User: The target is a CopC domain-containing protein from Komagataeibacter: MLRMLGLSATLSGAVVAQACAAPALVHSDPAPGARVAAGNVAVKLTFDTVIDPFRARLLLLGPSGVPQLLPASPIDDEQQSIATSVALTPGHYVLHWRMRARTGDPVQGTLPFDVGAPAAPVAAR

The starting antibody Fv is: VH: QVQLVQSGAEVKKPGASVKVSCKGSGYTFTYDSLHWVRQAPGQRLEWIGEINLNINEIKYNQKFKGRVTLTVDISASTAYMELSSLRSEDTAVYYCARNEDGGSLFIWGQGTLVTVSS VL: DVVMTQSPLSLPVTPGEPASISCRSSQSLLHSNGIYLYNWYLQKPGQSPQLLIYGVSYLVSGVPDRFSGSGSGTDFTLKISRVEAEDVGVYYCMQTVQTPYTFGQGTKVEIK

Here is the predicted structure of the unmutated complex.
Amino acid sequence: MLRMLGLSATLSGAVVAQACAAPALVHSDPAPGARVAAGNVAVKLTFDTVIDPFRARLLLLGPSGVPQLLPASPIDDEQQSIATSVALTPGHYVLHWRMRARTGDPVQGTLPFDVGAPAAPVAAR
Amino acid sequence: QVQLVQSGAEVKKPGASVKVSCKGSGYTFTYDSLHWVRQAPGQRLEWIGEINLNINEIKYNQKFKGRVTLTVDISASTAYMELSSLRSEDTAVYYCARNEDGGSLFIWGQGTLVTVSS
Amino acid sequence: DVVMTQSPLSLPVTPGEPASISCRSSQSLLHSNGIYLYNWYLQKPGQSPQLLIYGVSYLVSGVPDRFSGSGSGTDFTLKISRVEAEDVGVYYCMQTVQTPYTFGQGTKVEIK
Repeated sequence: MLRMLGLSATLSGAVVAQACAAPALVHSDPAPGARVAAGNVAVKLTFDTVIDPFRARLLLLGPSGVPQLLPASPIDDEQQSIATSVALTPGHYVLHWRMRARTGDPVQGTLPFDVGAPAAPVAAR
Repeated sequence: QVQLVQSGAEVKKPGASVKVSCKGSGYTFTYDSLHWVRQAPGQRLEWIGEINLNINEIKYNQKFKGRVTLTVDISASTAYMELSSLRSEDTAVYYCARNEDGGSLFIWGQGTLVTVSS
Repeated sequence: DVVMTQSPLSLPVTPGEPASISCRSSQSLLHSNGIYLYNWYLQKPGQSPQLLIYGVSYLVSGVPDRFSGSGSGTDFTLKISRVEAEDVGVYYCMQTVQTPYTFGQGTKVEIK
């Protein structure tokens, strides 16, 4: 269980509402357009600021055409990354993500990637 | 800025149906799911169901399945809850509430009192 | 169904004194993604419920920091460090781990 000290009201006077910058995606694994092995696929999104994993939305579209809502897991103490994993068969996938800081408007984007053949057991490592 | 405004109070007889509306403003209506919750006098809050247009999914509390229908008119930014075969124990305040991901109900309508009496 | 049990059901308090409300679930509220899907609401007299705390300890923007949440597994607590007159009403815990989503019985906080 991640223990998050909520963003306490450490503001002790002047409230500056300006420049609570919306989160920007700075890294993804898989990279956009990458090809990964079939089976359990790990996805990680990293942002340039603290995000709220309880208010993240990860919506996966794949060959079936049926959208799938994926759970987001916080994965670092600085709360700038979230992860998910999902069992996928070969095909083209697009992850539609929506993310926000604890305050401010949400941002959204996409992560396209391809899934190929399953990884070979043991010998491929 | 984000608001949910519900239709007015209704008085119904047993066996009738009621349709409560919930109009959203200040946000893109299809972004999140909309929940319906009721509260009978002196009772706890009771979840009725959820409609999630992102994944084309409707979930009902089995207690109400068969008597409740959740719908949305996207062009009017309005959700509806219809409860049929009303009984006196269906007398309650009915709320719509908006989930902002994760199941937390951040925005609530003002409530609609439905009274079922003979 | 997941049963949510609150204690106490009635909590008369003197203004300025602390208050503590517990909520116990019939099963773990930990989702497979490592977060608890668990919330606290306050319903003031004549009003709609309002969300106070989500994710165990996250205060909704604008909620005073005299409110705090804690807990894990099946046992959760809401605390008010110094009760004020505006804090009266009925407090509900809610789980959203599995359908049907369920609320506790409510804890009525009132000035004594």

What is the site like?

Model: Target F54 and nearby prolines offer nonpolar surface beside an arginine-rich patch: R55, R57, R98 and R100. VL mainly meets the former, while acidic VH residues pair with the latter. All structures and outcomes are computed, not measured, and may be mistaken. Antibody residues are marked VH or VL, and numbering is sequential along each chain.

User: What do VH D101Y and VL L59T do?

Model: Together they are predicted to be neutral, so the start remains the running best. VH 101 trades its salt bridge to target R98 for packing against F54 and R55, perhaps an even exchange. VL T59 only grazes target R102.

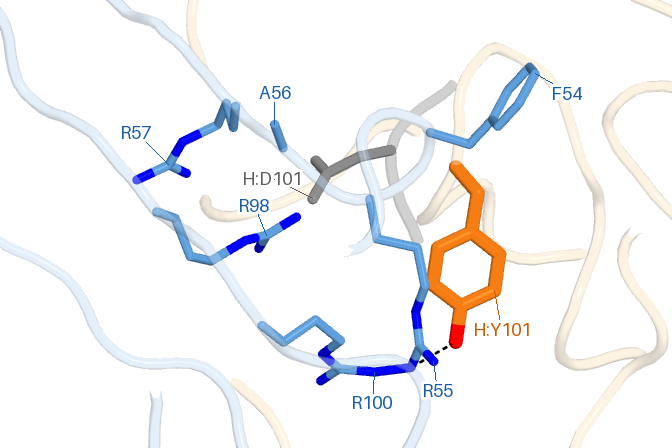
VH D101Y near target F54, R55 and R98, with the old side chain gray, the new one orange and target residues blue. Dashes in these pictures mark polar contacts in a single prediction; the discussion ignores those that don't recur across predictions.

User: And VH Y31R, E100D and G102I with VL Y36W?

Model: That variant ranks far worse. Previously, VH E100 paired with target R55 and R100, and the VH Y31 backbone hydrogen-bonded to target R57. The variant cannot be placed reliably, so contacts cannot identify the cause.

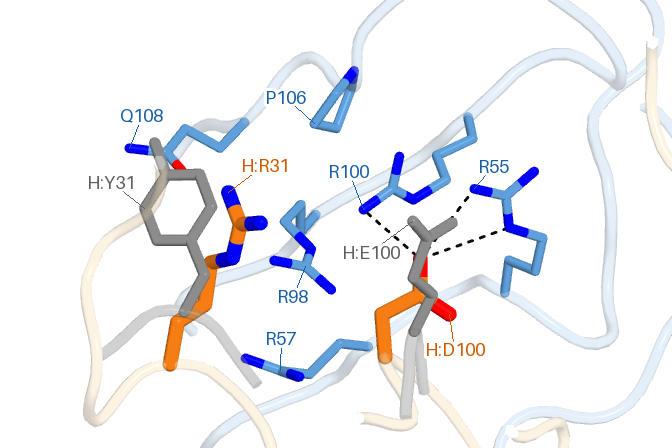
VH Y31R and E100D near target R55, R57, R98 and R100.

User: What about VL H31Y, G34A, Y36L and Y58F?

Model: This is a poorer predicted binder. Of the original residues, only VL Y58 makes substantial contact, against target F54 and R102. The new arrangement is too uncertain to explain the decline.

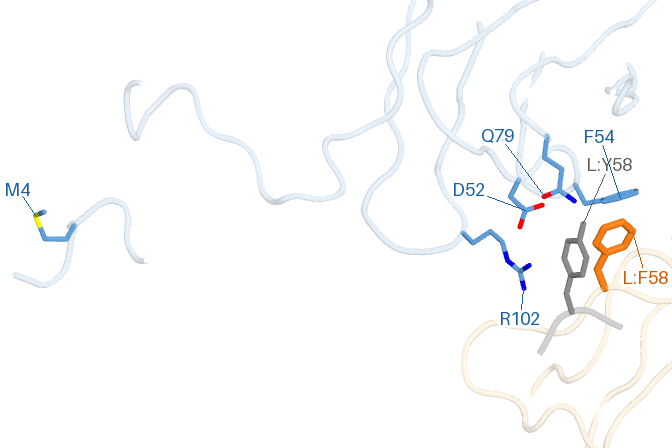
VL Y58F near target D52, F54, Q79 and R102.

User: How does VL I35L fare?

Model: The modelled interface improves greatly, making this the running best. Leucine keeps the contacts with target F54 and P74 and adds P53, suggesting that branching farther from the backbone suits this nonpolar patch. Elsewhere, VH D101 gains salt bridges to target R55 and R100.

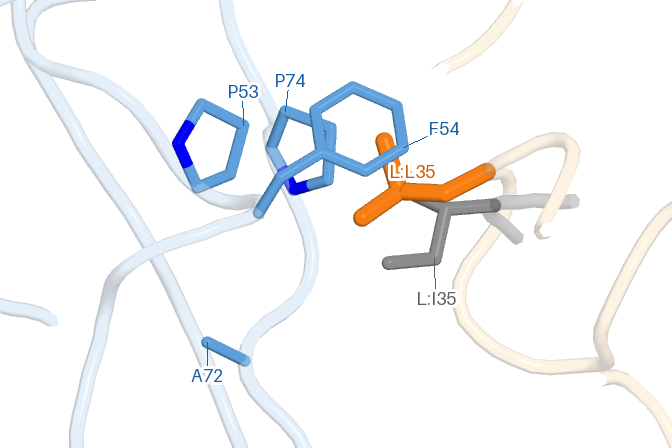
VL I35L beside target P53, F54 and P74.

User: What happens with VL G55I?

Model: It is predicted to be strongly deleterious. The glycine lightly touches target F54, and the variant has no dependable placement. A side chain may simply not fit here.

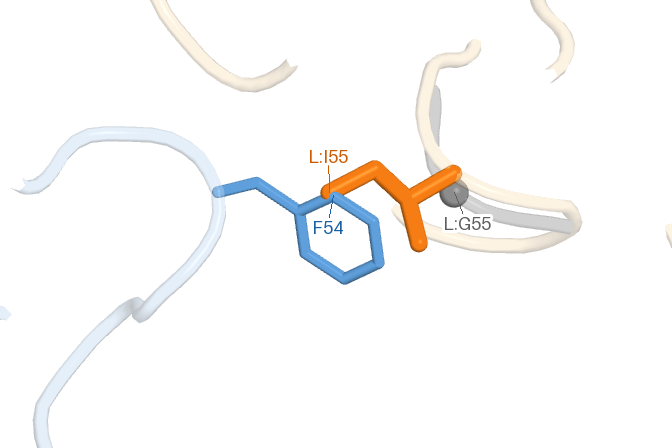
VL G55I, overlaid on the earlier design's pose, beside target F54.

User: And VH N54R with VL N33R?

Model: The pair is predicted to destabilize the complex greatly. VH 54 exchanges a hydrogen bond to target R57 for positive charge beside that arginine, which is probably repulsive. VL 33 loses its hydrogen bond to the target A72 backbone. Either could be responsible.

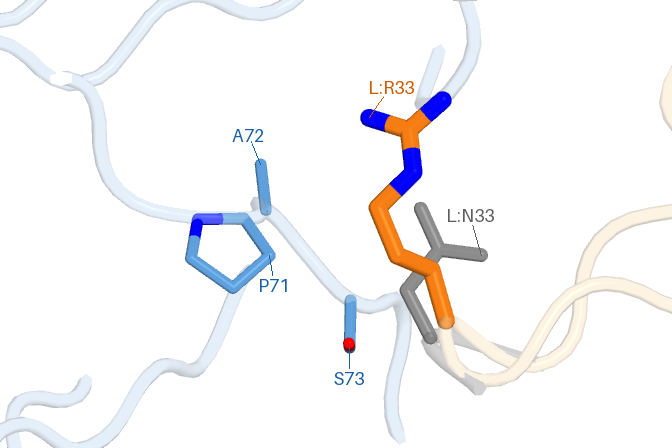
VL N33R beside target P71, A72 and S73.

User: What of VH N54E and D101W with VL N33T and Y54E?

Model: The modelled interface deteriorates. VH E54 gains salt bridges to target R57 and R98, but VH W101 loses those to target R55 and R100, and VL T33 loses the bond to target A72. VL E54 pairs with target R55, yet puts negative charge near target D52, the tyrosine's former hydrogen-bond partner. The losses apparently outweigh the gains.

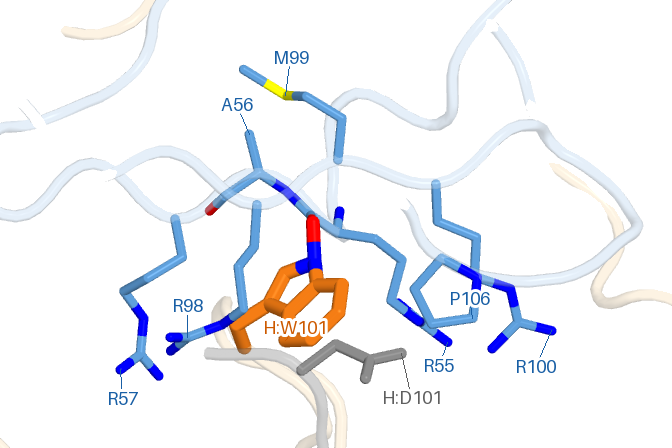
VH D101W near target R55, R57, R98 and R100.

User: How about VH G102W with VL Y58D?

Model: This round gives a much poorer predicted binder. The tryptophan adds packing against target F54 and P71, while VL 58 loses its own against target F54. The aspartate pairs with target R102 but approaches target D52, so repulsion may contribute.

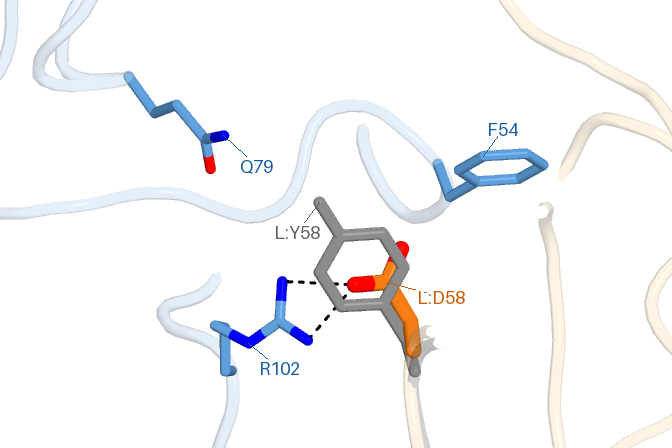
VL Y58D near target F54, Q79 and R102.

User: What does VL L35F do?

Model: It ranks far worse. Phenylalanine touches target P53, F54 and P74 just as leucine does, but VH D101 loses its salt bridges to target R55 and R100. The larger ring may shift how the antibody sits.

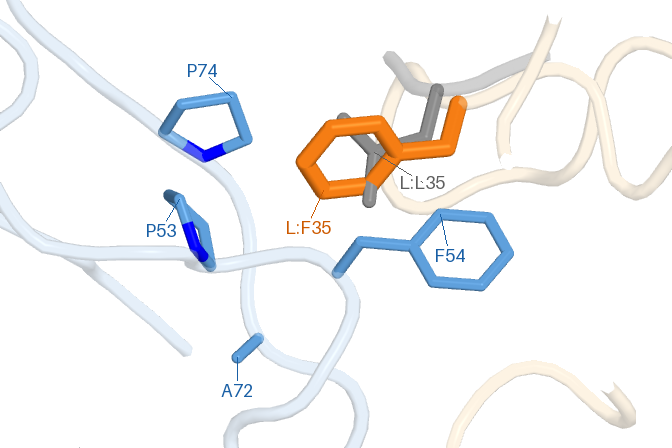
VL L35F beside target P53, F54 and P74.

User: And VL N33L?

Model: The modelled interface deteriorates sharply. Leucine rests against target P71 and S73 and keeps the backbone bond to S73, but its side chain cannot hydrogen-bond to target A72. Arginine and threonine also lose that bond, which suggests it matters.

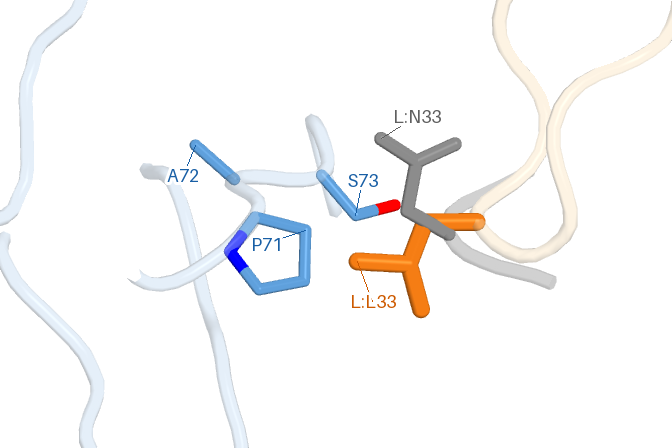
VL N33L beside target P71, A72 and S73.

User: What about VL Y36I with Y38F?

Model: They are predicted to be beneficial, and both enter the running best. VL 36 still only brushes target F54, and VL 38 has no lasting contact before or after. VH I55 gains packing against target L69, but local contacts do not explain the improvement.

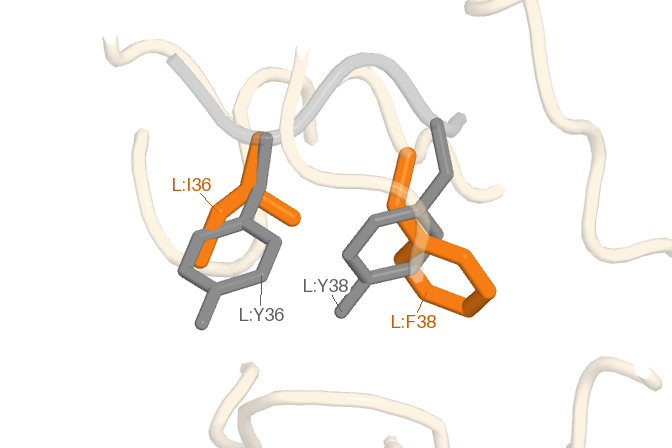
VL Y36I and Y38F, with no target residue close enough to draw.

User: How does VH D32Y fare?

Model: It ranks about the same and is not kept. The aspartate only skims target R57 and R98, whereas tyrosine lies against R98. Loss of the VH Y31 backbone bond to target R57 may offset that.

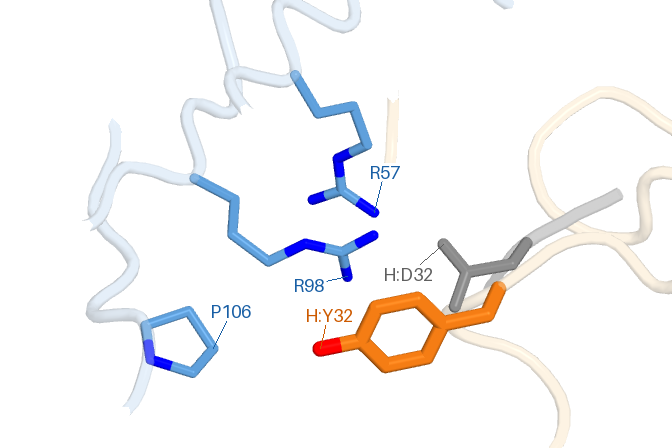
VH D32Y near target R57, R98 and P106.

User: And VH D32Y, E100S and G103P with VL I36Y?

Model: This is a better predicted binder and becomes the running best. VH S100 gives up salt bridges to target R55 and R100, and all the new residues make only light contact. Elsewhere, VH Y31 gains packing against target R98, and VL Y58 against target D52. Proline might stiffen CDR-H3, but no single substitution can take the credit.

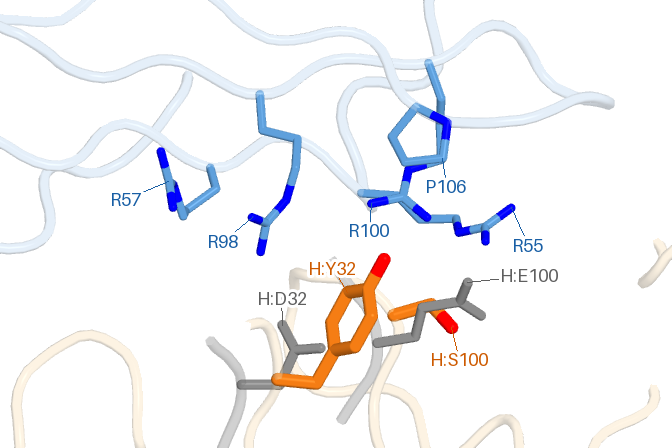
VH E100S and D32Y near target R55, R98 and R100.

User: What does VH I55N do?

Model: It is predicted to be neutral, so isoleucine stays. Both side chains lie against target P67 and L69, suggesting that this contact tolerates a polar residue of similar size.

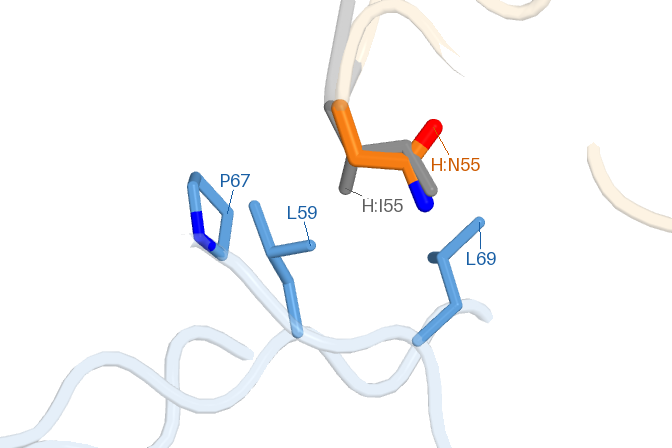
VH I55N near target L59, P67 and L69.

User: And VL G55H?

Model: It is predicted to destabilize the complex severely. As with isoleucine, replacing this glycine at the edge of target F54 leaves no trustworthy arrangement, again suggesting little room.

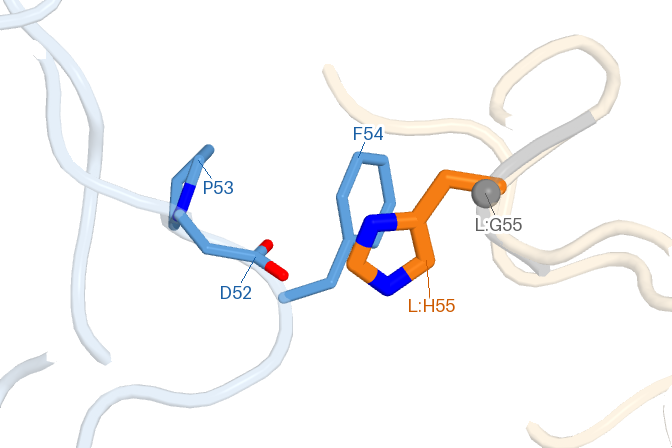
VL G55H, overlaid on the earlier design's pose, near target D52, P53 and F54.

User: Which design ranks best overall?

Model: The one carrying VH D32Y, E100S and G103P with VL I35L and Y38F, with VL 36 back to tyrosine. It ranks far better than the start, and its interface is confidently predicted.

Its sequence is: VH: QVQLVQSGAEVKKPGASVKVSCKGSGYTFTYYSLHWVRQAPGQRLEWIGEINLNINEIKYNQKFKGRVTLTVDISASTAYMELSSLRSEDTAVYYCARNSDGPSLFIWGQGTLVTVSS VL: DVVMTQSPLSLPVTPGEPASISCRSSQSLLHSNGLYLFNWYLQKPGQSPQLLIYGVSYLVSGVPDRFSGSGSGTDFTLKISRVEAEDVGVYYCMQTVQTPYTFGQGTKVEIK

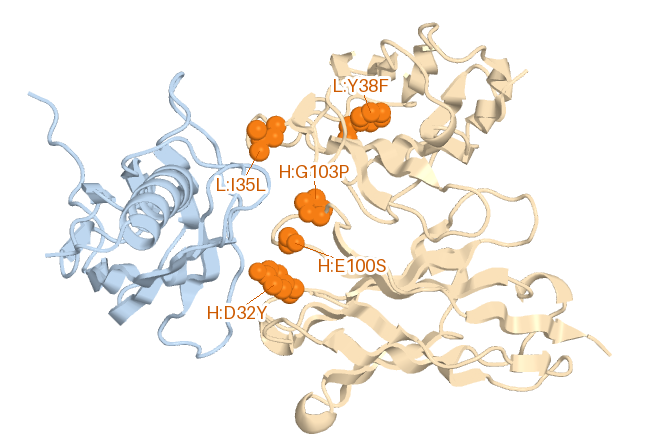
The final complex, with the target pale blue, the antibody pale orange and side chains differing from the start as orange spheres.

User: What does this target want from a binder?

Model: The predictions favor nonpolar packing around target F54, from leucines at VL 35 and 37 and tyrosines at VL 54 and 58, which also supply hydrogen bonds. They favor asparagine at VL 33 for the target A72 backbone. The target's arginines are met by aspartate at VH 101, asparagine at VH 54, and aromatic rings at VH 31 and 106, although not every salt bridge seems necessary.

They disfavor phenylalanine or isoleucine at VL 35, leucine at VL 33, and bulk in place of VL G55. More tentatively, since these substitutions come in groups, they argue against large residues at VH 102, positive charge beside target R57 and negative charge beside target D52.